Nanobody variants against a Nonomuraea helix-turn-helix protein

Target, a helix-turn-helix protein from Nonomuraea: MTDPVRDAAACVAQALGITMAELTEIASTLSASDQPARSDGENLLLALGEIVRSEPSRYDLVDAAEAAKILGVSRSRLHLLAETKPDFPQQRYPHLAGKLWRRQDIDVFNGTWDRRVGRPPKTT

Starting nanobody, numbered sequentially along the chain: QVQLQESGGGLVQAGGSLRLSCVASGRSLSDLVNVWFRQAPGKERKFVAAILGGTTVYAESVKGRFTISRDNAKNTVHLQMNSLKPEDTAVYYCHSLDLLGLESYWGKGTQVTVSS

In silico complex, binder last:
């Protein structure tokens, strides 16, 4: 009768510095939504997902707004850089609502790219 | 409804490497929490690795040897297994949790056998 999904949730929570009491409280909110039955372990994993999505900076991740702030560009410019620069860092986690990168990868890119030019300026 | 299909298992000598894949259909993996489990013969199913957003977490027994990753463009989760040991012999299962629909899905598993 062991729930391996509960074991997974406990390991993830420990690595993220999240107490089981904190996790269980959030998981009870998810189970109260009158959804199909899930194991307690599944509710705990979903709660972990919600915590990571809501507080990405706590786990050394930045969203598009923070990445843009680090690089000194608009969010529109950030997305253009991500699409056009081959050395732009890969996303670490696409959420339902947004894109995430490791802060370290954004910091490295910020130290190497030529911020004067996202692309060559036209000559006249 | 999400369907999961594991592949990449097989027979390998100790010290070798394998790369497992879990392809999802029916939904984008960006909506899901993804975990690998394994079940050795006669044992309970155990946690191996998870990826939640950009955060990866590993069971202690596989840290430094296994790497979980996700390719959202191909709707695939991978488990790169290096420095394999006979005790890594198990059926490996992909598991995904639907964050919006609050449902879970299991693959059918893929056999990994590590000979000494």
């Amino acid at each position: 009768m062991t729930d391996p999904v509960r074991d997974a949730a406990a390991c993830v929570a420990q690595a993220l510095g999240i107490t089981m009491a904190e996790l269980t409280e959030i998981a009870s909110t998810l189970s109260a939504s009158d959804q199909p039955a899930r194991s307690d372990g599944e509710n705990l994993l979903l709660a972990l997902g919600e915590i990571v999505r809501s507080e990405p900076s706590r786990y050394d991740l930045v969203d598009a707004a923070e990445a843009a702030k680090i690089l000194g560009v608009s969010r529109s410019r950030l997305h253009l850089l991500a699409e056009t620069k081959p050395d732009f860092p890969q996303q670490r986690y696409p959420h339902l609502a947004g894109k995430l990168w490791r802060r370290q990868d954004i910091d490295v890119f910020n130290g190497t790219w030529d911020r004067r030019v996202g692309r060559p300026p036209k000559t006249t | 409804q999400v369907q999961l299909q594991e592949s990449g298992g097989g027979l390998v000598q100790a010290g070798g490497s394998l790369r497992l894949s879990c392809v999802a259909s029916g939904r984008s993996l960006s909506d899901l929490v993804n975990v690998w489990f394994r079940q050795a013969p006669g044992k309970e199913r155990k946690f191996v690795a998870a990826i939640l957003g950009g955060t990866t977490v590993y069971a202690e027994s596989v840290k430094g040897r296994f790497t979980i990753s996700r390719d959202n463009a191909k709707n695939t989760v991978h488990l790169q297994m290096n420095s394999l040991k006979p005790e890594d012999t198990a059926v490996y299962y992909c598991h995904s949790l639907d964050l919006l629909g609050l449902e879970s899905y299991w693959g059918k598993g893929t056999q990994v056998t590590v000979s000494s």

All structures and binding effects below were predicted from computer models of the interface, and none was measured.

Variant 1. The changes were L52G in CDR2 and L97I, L100G and L102P in CDR3. Binder Leu52 had touched target Val12, Leu97 had met target Leu45 and Leu46, and Leu100 had no consistent partner. Binder Leu102 had lain against target Arg38 and Leu46, with a backbone hydrogen bond to Arg38. The calculation disfavored the variant. No reliable binding geometry emerged, possibly because two glycines and a proline removed nonpolar surface and altered the loops.

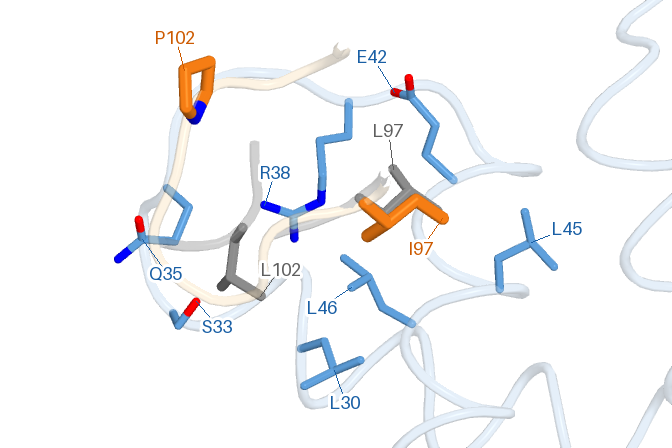
L102P and L97I laid onto the parent pose near target Arg38, Leu45 and Leu46, with old side chains gray, new ones orange and target residues blue. These views use one predicted model apiece and draw its polar contacts as dashes; only those that persist from model to model count as bonds in the text.

Variant 2. L52Y and L102Y replaced the leucine beside target Val12 and the one beside target Arg38 and Leu46. This pair was disfavored. The nanobody could not be placed with confidence, so no contacts were available to explain the result.

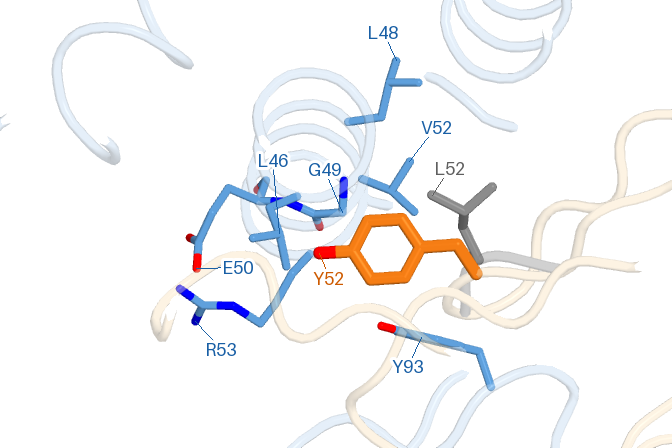
L52Y laid onto the parent pose near target Leu48, Gly49 and Val52.

Variant 3. CDR3 received L97F, D98K, L99Y and G101I. Binder Leu97 had contacted target Leu45 and Leu46, the latter also touched by binder Leu99 and grazed by Asp98. Binder Gly101 had no regular partner. The calculation again preferred the starting sequence. The variant's pose was uncertain, perhaps owing to added bulk or the charge reversal.

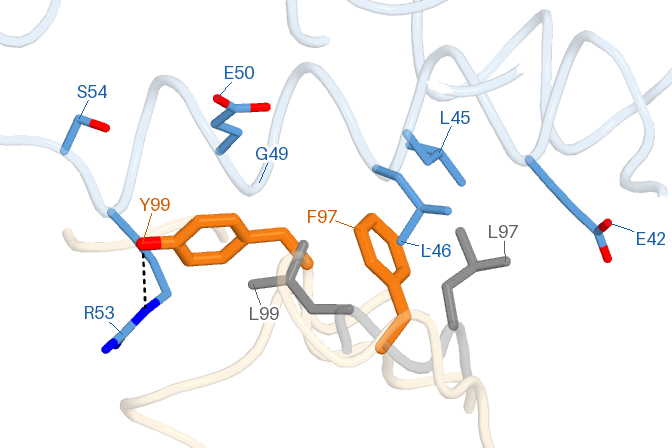
L99Y and L97F with target Leu45, Leu46, Gly49 and Arg53.

Variant 4. G54V and L102V altered a glycine that had brushed target Arg92 and Tyr93 and the leucine that had engaged target Arg38 and Leu46. The variant was favored and became the parent sequence. The nanobody shifted, bringing its Leu32 against target Gly49 and Arg53 and its Val33 against target Leu45. Binder Val54 found no lasting partner, and Val102 only skimmed target Pro36 to Arg38, without the hydrogen bond. The gain therefore seemed to come from the new pose.

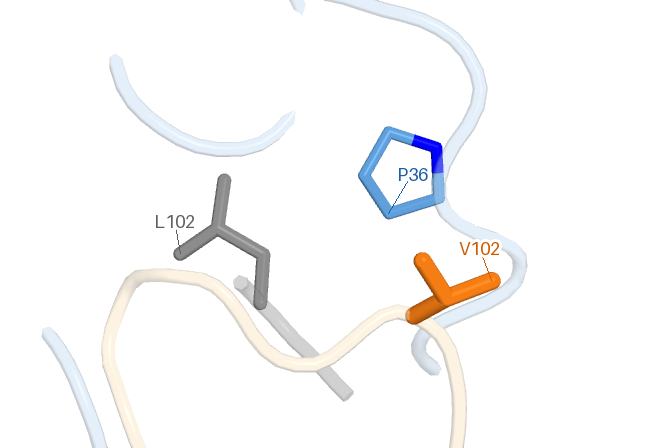
L102V near target Pro36, with the old binder laid onto the new pose.

Variant 5. T55V, L97V, E103S and S104A were made together. Binder Thr55 had touched target Leu16 and hydrogen-bonded to the backbone of target Tyr59, while Leu97 had met target Glu42, Leu45 and Leu46. Binder Ser104 had hydrogen-bonded to target Glu42, and Glu103 had no stable contact. Strongly favored by the calculation, this became the parent sequence. Binder Val55 stayed on target Leu16, Val97 on target Leu45 and Leu46, and Ala104 on target Glu42, while Ser103 remained free. The pose moved again, releasing binder Leu32 and Val33 but seating Val54 on target Leu61, Val62 and Asp63. Compact nonpolar side chains may have allowed a better fit, though no single change could be credited.

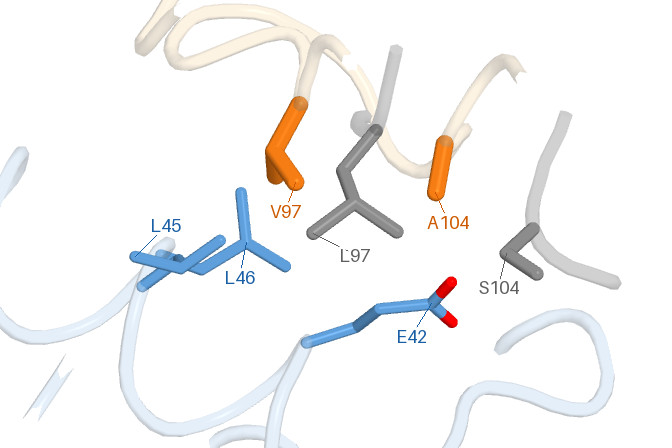
L97V and S104A with target Glu42, Leu45 and Leu46.

Variant 6. The changes were L52E, V55R, L99G and V102I. Binder Leu52, Val55 and Leu99 had rested on target Val52, Leu16 and Gly49, respectively. Binder Val102 had touched target Gln35 and regained the backbone bond to target Arg38. The calculation strongly disfavored the set. Binder Glu52 and Arg55 kept the old partners, and Arg55 also reached target Tyr59 and Leu61, but Gly99 and Ile102 largely disengaged. Placing charges against nonpolar residues probably carried a desolvation cost, on top of the lost CDR3 contacts.

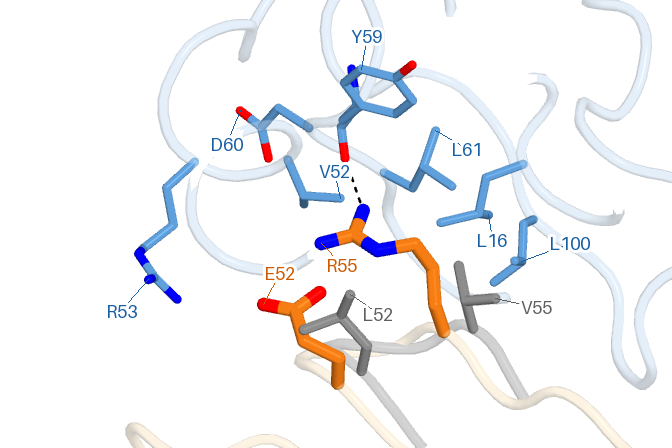
V55R and L52E with target Leu16, Val52, Tyr59 and Leu61.

Variant 7. L52A and V54T changed the leucine on target Val52 and the valine on target Leu61, Val62, Asp63 and Leu100. The pair was strongly disfavored. Binder Ala52 scarcely reached target Val52, and Thr54 exchanged its packing for hydrogen bonds to the backbone of target Tyr59 and Leu61. Those bonds apparently did not repay the nonpolar contact lost at the two positions.

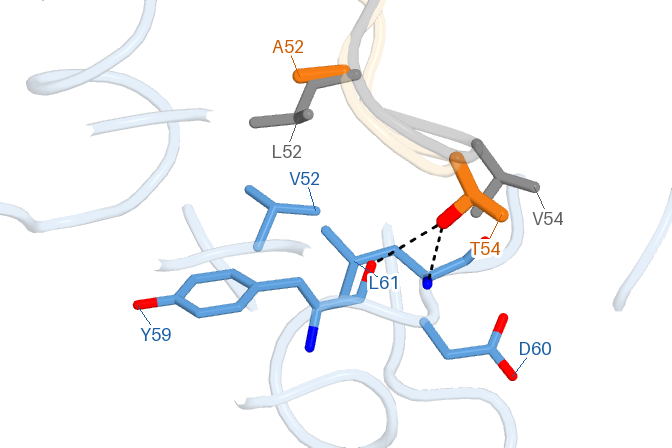
V54T and L52A near target Val52, Tyr59 and Leu61, with the old binder laid onto the new pose.

Variant 8. A50E, L99M, L100N and V102L were combined. Binder Ala50 and Leu100 had grazed target Val12 and Arg53, respectively, while Leu99 had met target Gly49 and Val102 target Gln35 and Arg38. The calculation showed no clear preference, and the parent sequence was kept. Binder Glu50 touched target Ala8 and Val12, Met99 stayed on target Gly49, and Asn100 hydrogen-bonded to target Arg53. Binder Leu102 reached target Leu30 and Leu46 with its backbone bond intact. Why the added contacts brought no gain was unclear.

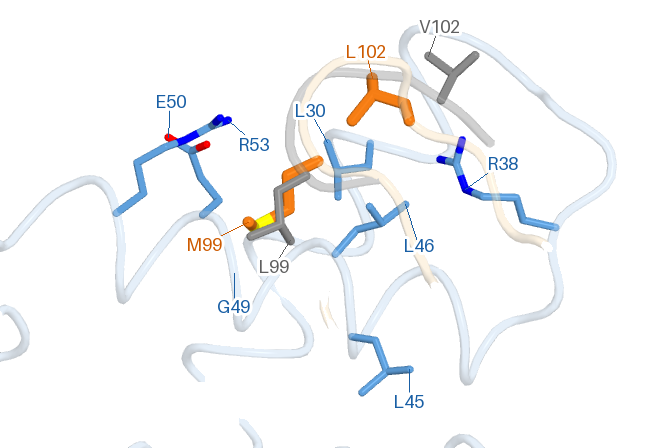
L99M and V102L with target Leu30, Arg38, Leu46 and Gly49.

Variant 9. CDR3 received V97L, L99P, L100I and G101P. Binder Val97 had sat on target Leu45 and Leu46 and Leu99 on target Gly49, while Leu100 had brushed target Arg53 and Gly101 had been unengaged. This combination was disfavored. Binder Leu97 added target Glu42, but residues 99 to 101 made little contact. Binder His95 left target Glu42, and Val102 lost its bond to target Arg38. The two prolines may have forced an unsuitable loop shape.

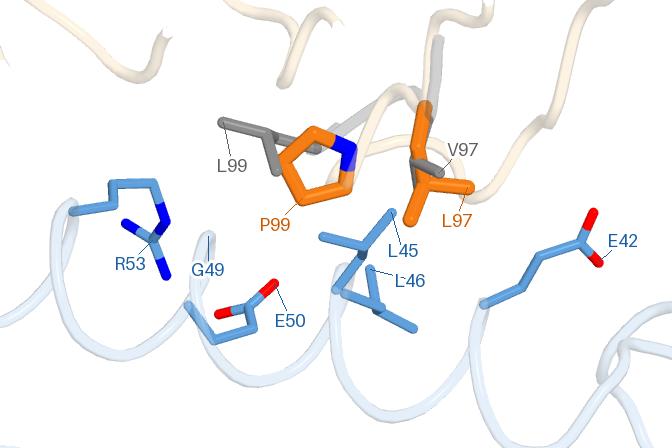
V97L and L99P with target Glu42, Leu45, Leu46 and Gly49.

Variant 10. V54L and L99F enlarged the valine on the target's Leu61 to Asp63 loop and the leucine on target Gly49. The variant was neither favored nor disfavored and was not carried forward. Binder Leu54 kept the same partners, and Phe99 added target Arg53. Both sites appeared to have room for a larger nonpolar group.

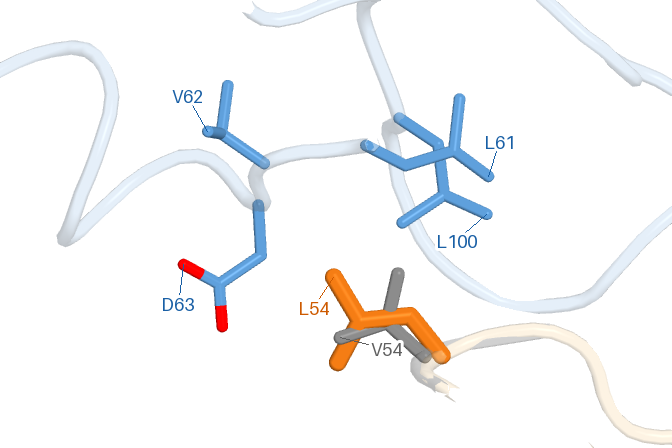
V54L with target Leu61, Val62, Asp63 and Leu100.

Variant 11. The changes were V54G, V97I, V102I and A104H. In that order, the old residues had touched the target's Leu61 to Asp63 loop, its Leu45 and Leu46, its Gln35 and Arg38, and its Glu42. The calculation came out strongly against them. In a shifted pose, binder Gly54 lost the loop, Ile97 kept only target Leu45, and Ile102 met target Arg38 and Leu46 without the backbone bond. A new hydrogen bond from binder His104 to target Glu42 seemingly could not offset these losses.

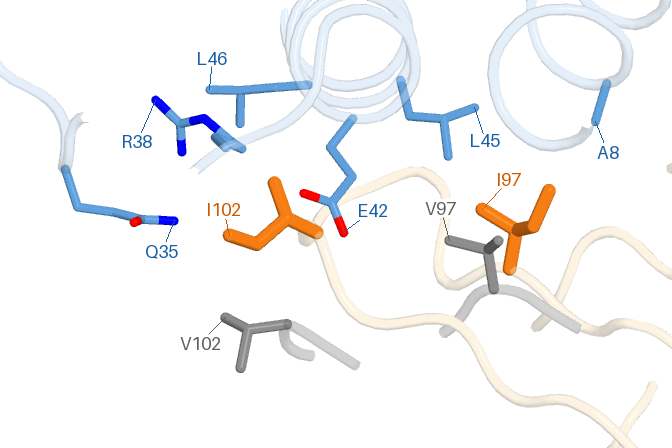
V102I and V97I near target Arg38, Leu45 and Leu46, with the old binder laid onto the new pose.

Variant 12. V35M in CDR1 joined V57Q, L99V and L100V. Binder Val35 had lightly touched target Ala8 and Leu45, and Val57 had lain on target Cys11 and Val12. Binder Leu99 had met target Gly49, with Leu100 just reaching target Arg53. The result was about even, so the parent sequence stayed. Binder Met35 settled against both of its neighbors, Gln57 added target Ala15, Val99 added target Glu50, and Val100 remained peripheral. The cost of ordering flexible methionine and glutamine side chains may have cancelled the extra packing.

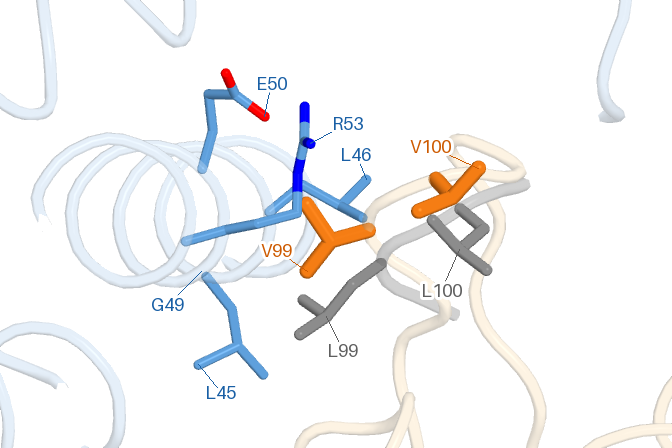
L99V and L100V with target Gly49, Glu50 and Arg53.

Variant 13. L52F and H95F replaced the leucine on target Val52 and the histidine on target Val5 and Glu42. The calculation disfavored the pair. Binder Phe52 moved to target Val12 and Leu16, and Phe95 kept only target Val5. Binder Phe37 lost target Ala8 and Val102 lost its bond to target Arg38, suggesting that the rings disturbed the wider fit.

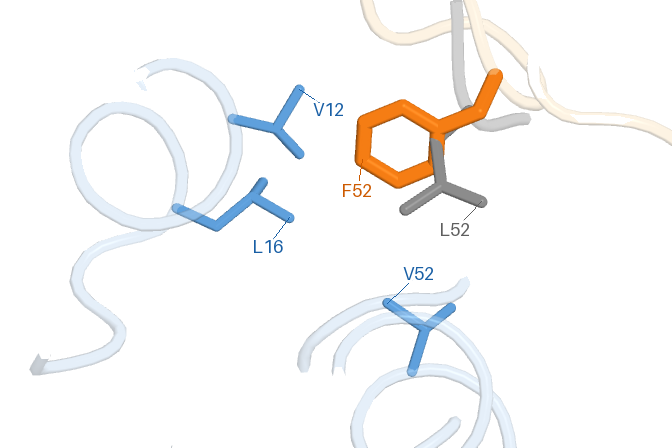
L52F with target Val12, Leu16 and Val52.

Variant 14. L100Y and V102F changed the leucine that had grazed target Arg53 and the valine at target Gln35 and Arg38. The calculation was essentially indifferent, and neither change was kept. Binder Tyr100 lay against target Arg53, while Phe102 added target Leu30 and Leu46 and held the backbone bond. As in variant 8, reaching those leucines came with no net benefit, for reasons the contacts did not reveal.

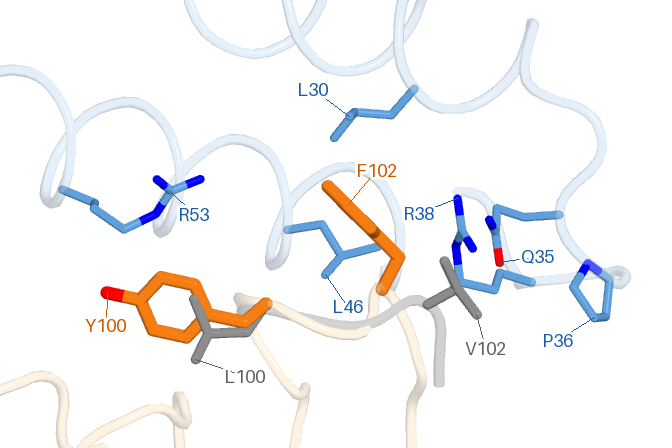
V102F and L100Y with target Leu30, Arg38, Leu46 and Arg53.

Variant 15. L52I, V57I, L99A and L100I were made together. Binder Leu52 had contacted target Val52, Val57 target Cys11 and Val12, and Leu99 target Gly49, while Leu100 had only skimmed target Arg53. The calculation favored the variant, which became the parent sequence. Binder Ile52 kept its partner, Ile57 added target Ala15, Ala99 covered target Gly49 and Glu50, and Ile100 leaned on target Arg53. Binder Val33 also returned to target Leu45. The small alanine may have let CDR3 approach the helix while the isoleucines filled nearby space, but the contributions were not separated.

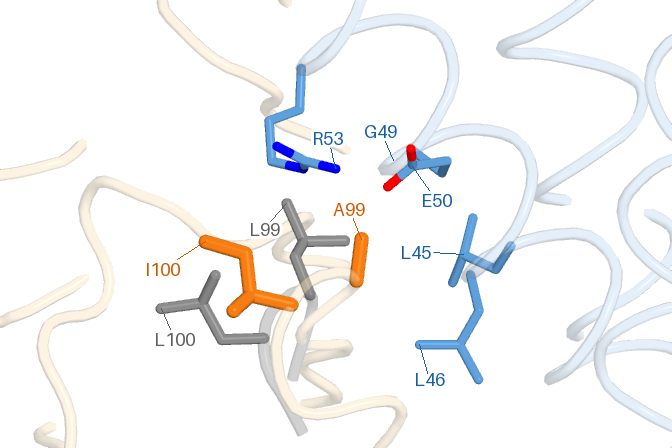
L99A and L100I with target Gly49, Glu50 and Arg53.

Variant 16. The changes were I52T, V97A, D98T and I100F. Binder Ile52 had rested on target Val52, Val97 on target Leu45 and Leu46, and Ile100 on target Arg53, with Asp98 brushing target Leu46. The set was strongly disfavored. Binder Thr52, Thr98 and Phe100 made only glancing contacts, and Ala97 lost target Leu46. Binder Glu44 gained a hydrogen bond to target Thr2, but those from Val102 to target Arg38 and Trp106 to target Glu42 disappeared. Less nonpolar bulk at binder positions 52 and 97 plausibly loosened the interface.

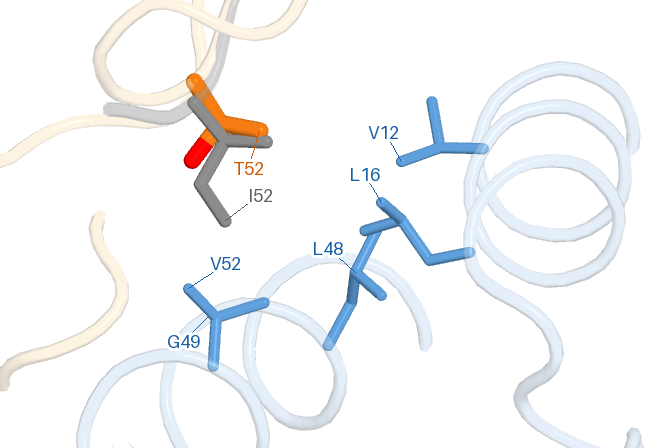
I52T with target Val12, Leu16, Leu48 and Val52.

Variant 17. I52F, V54E, V102T and A104N replaced residues that had engaged, respectively, the target's Val52, its Leu61 to Asp63 loop, its Arg38 and its Glu42. The calculation strongly disfavored this variant. Binder Phe52 spread over target Val12, Leu16, Leu48 and Val52, but Glu54 and Asn104 had no stable partners and Thr102 lost the backbone bond. Binder Ala99 lost its packing and Trp106 its hydrogen bond. Glutamate probably suited the partly nonpolar loop around target Asp63 poorly, although the other changes may have contributed.

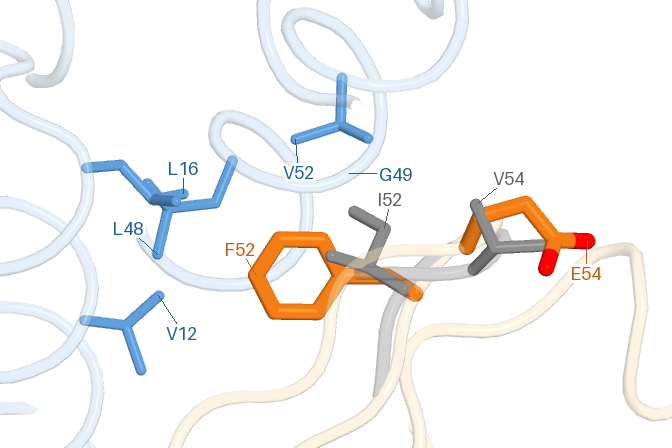
I52F and V54E with target Val12, Leu16, Leu48 and Val52, the old binder laid onto the new pose.

Variant 15 was the best design overall, and the calculation strongly favored it over the start. It carried L52I, G54V, T55V, V57I, L97V, L99A, L100I, L102V, E103S and S104A.

Final sequence: QVQLQESGGGLVQAGGSLRLSCVASGRSLSDLVNVWFRQAPGKERKFVAAIIGVVTIYAESVKGRFTISRDNAKNTVHLQMNSLKPEDTAVYYCHSVDAIGVSAYWGKGTQVTVSS

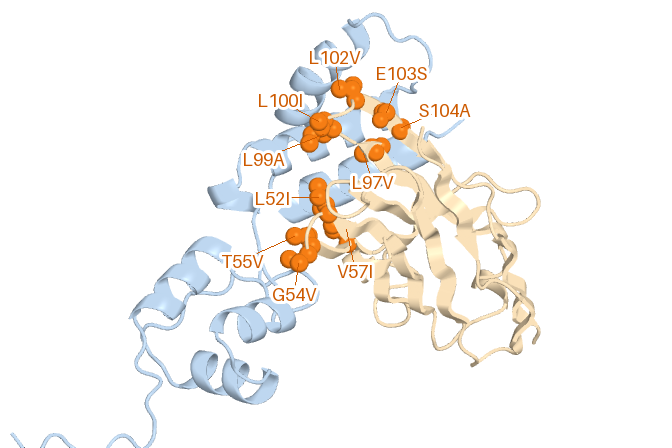
The whole final complex, with the target pale blue, the binder pale orange and side chains that differ from the start as orange spheres.

For this target, the predictions favored a mostly nonpolar binding face. In the final model, framework Phe37, Arg45, Phe47 and Trp106 covered the target helix bearing Pro4, Val5, Ala8 and Cys11, and were never varied. CDR2 did best with aliphatic side chains: isoleucine or leucine at 52 against target Val52, valine or leucine at 54 against target Leu61 to Asp63, valine at 55 against target Leu16, and isoleucine at 57 against target Cys11, Val12 and Ala15.

In CDR3, the predictions favored Val97 on target Leu45 and Leu46, Ala99 on target Gly49 and Glu50, Ile100 on target Arg53, and His95 and Ala104 beside target Glu42. Binder positions 99, 100 and 102 accepted some larger residues without benefit. The backbone bond from binder Val102 to target Arg38 seemed worth preserving, since many disfavored variants lost it, although variant 4 improved without it.

The predictions went against variants with polar, charged or very small replacements at binder positions 52 and 54, an aromatic ring at 52, arginine at 55, prolines in CDR3, a departure from valine at 97, or a larger polar residue at 104. Because every variant combined changes, these preferences were inferred from patterns and not established one residue at a time.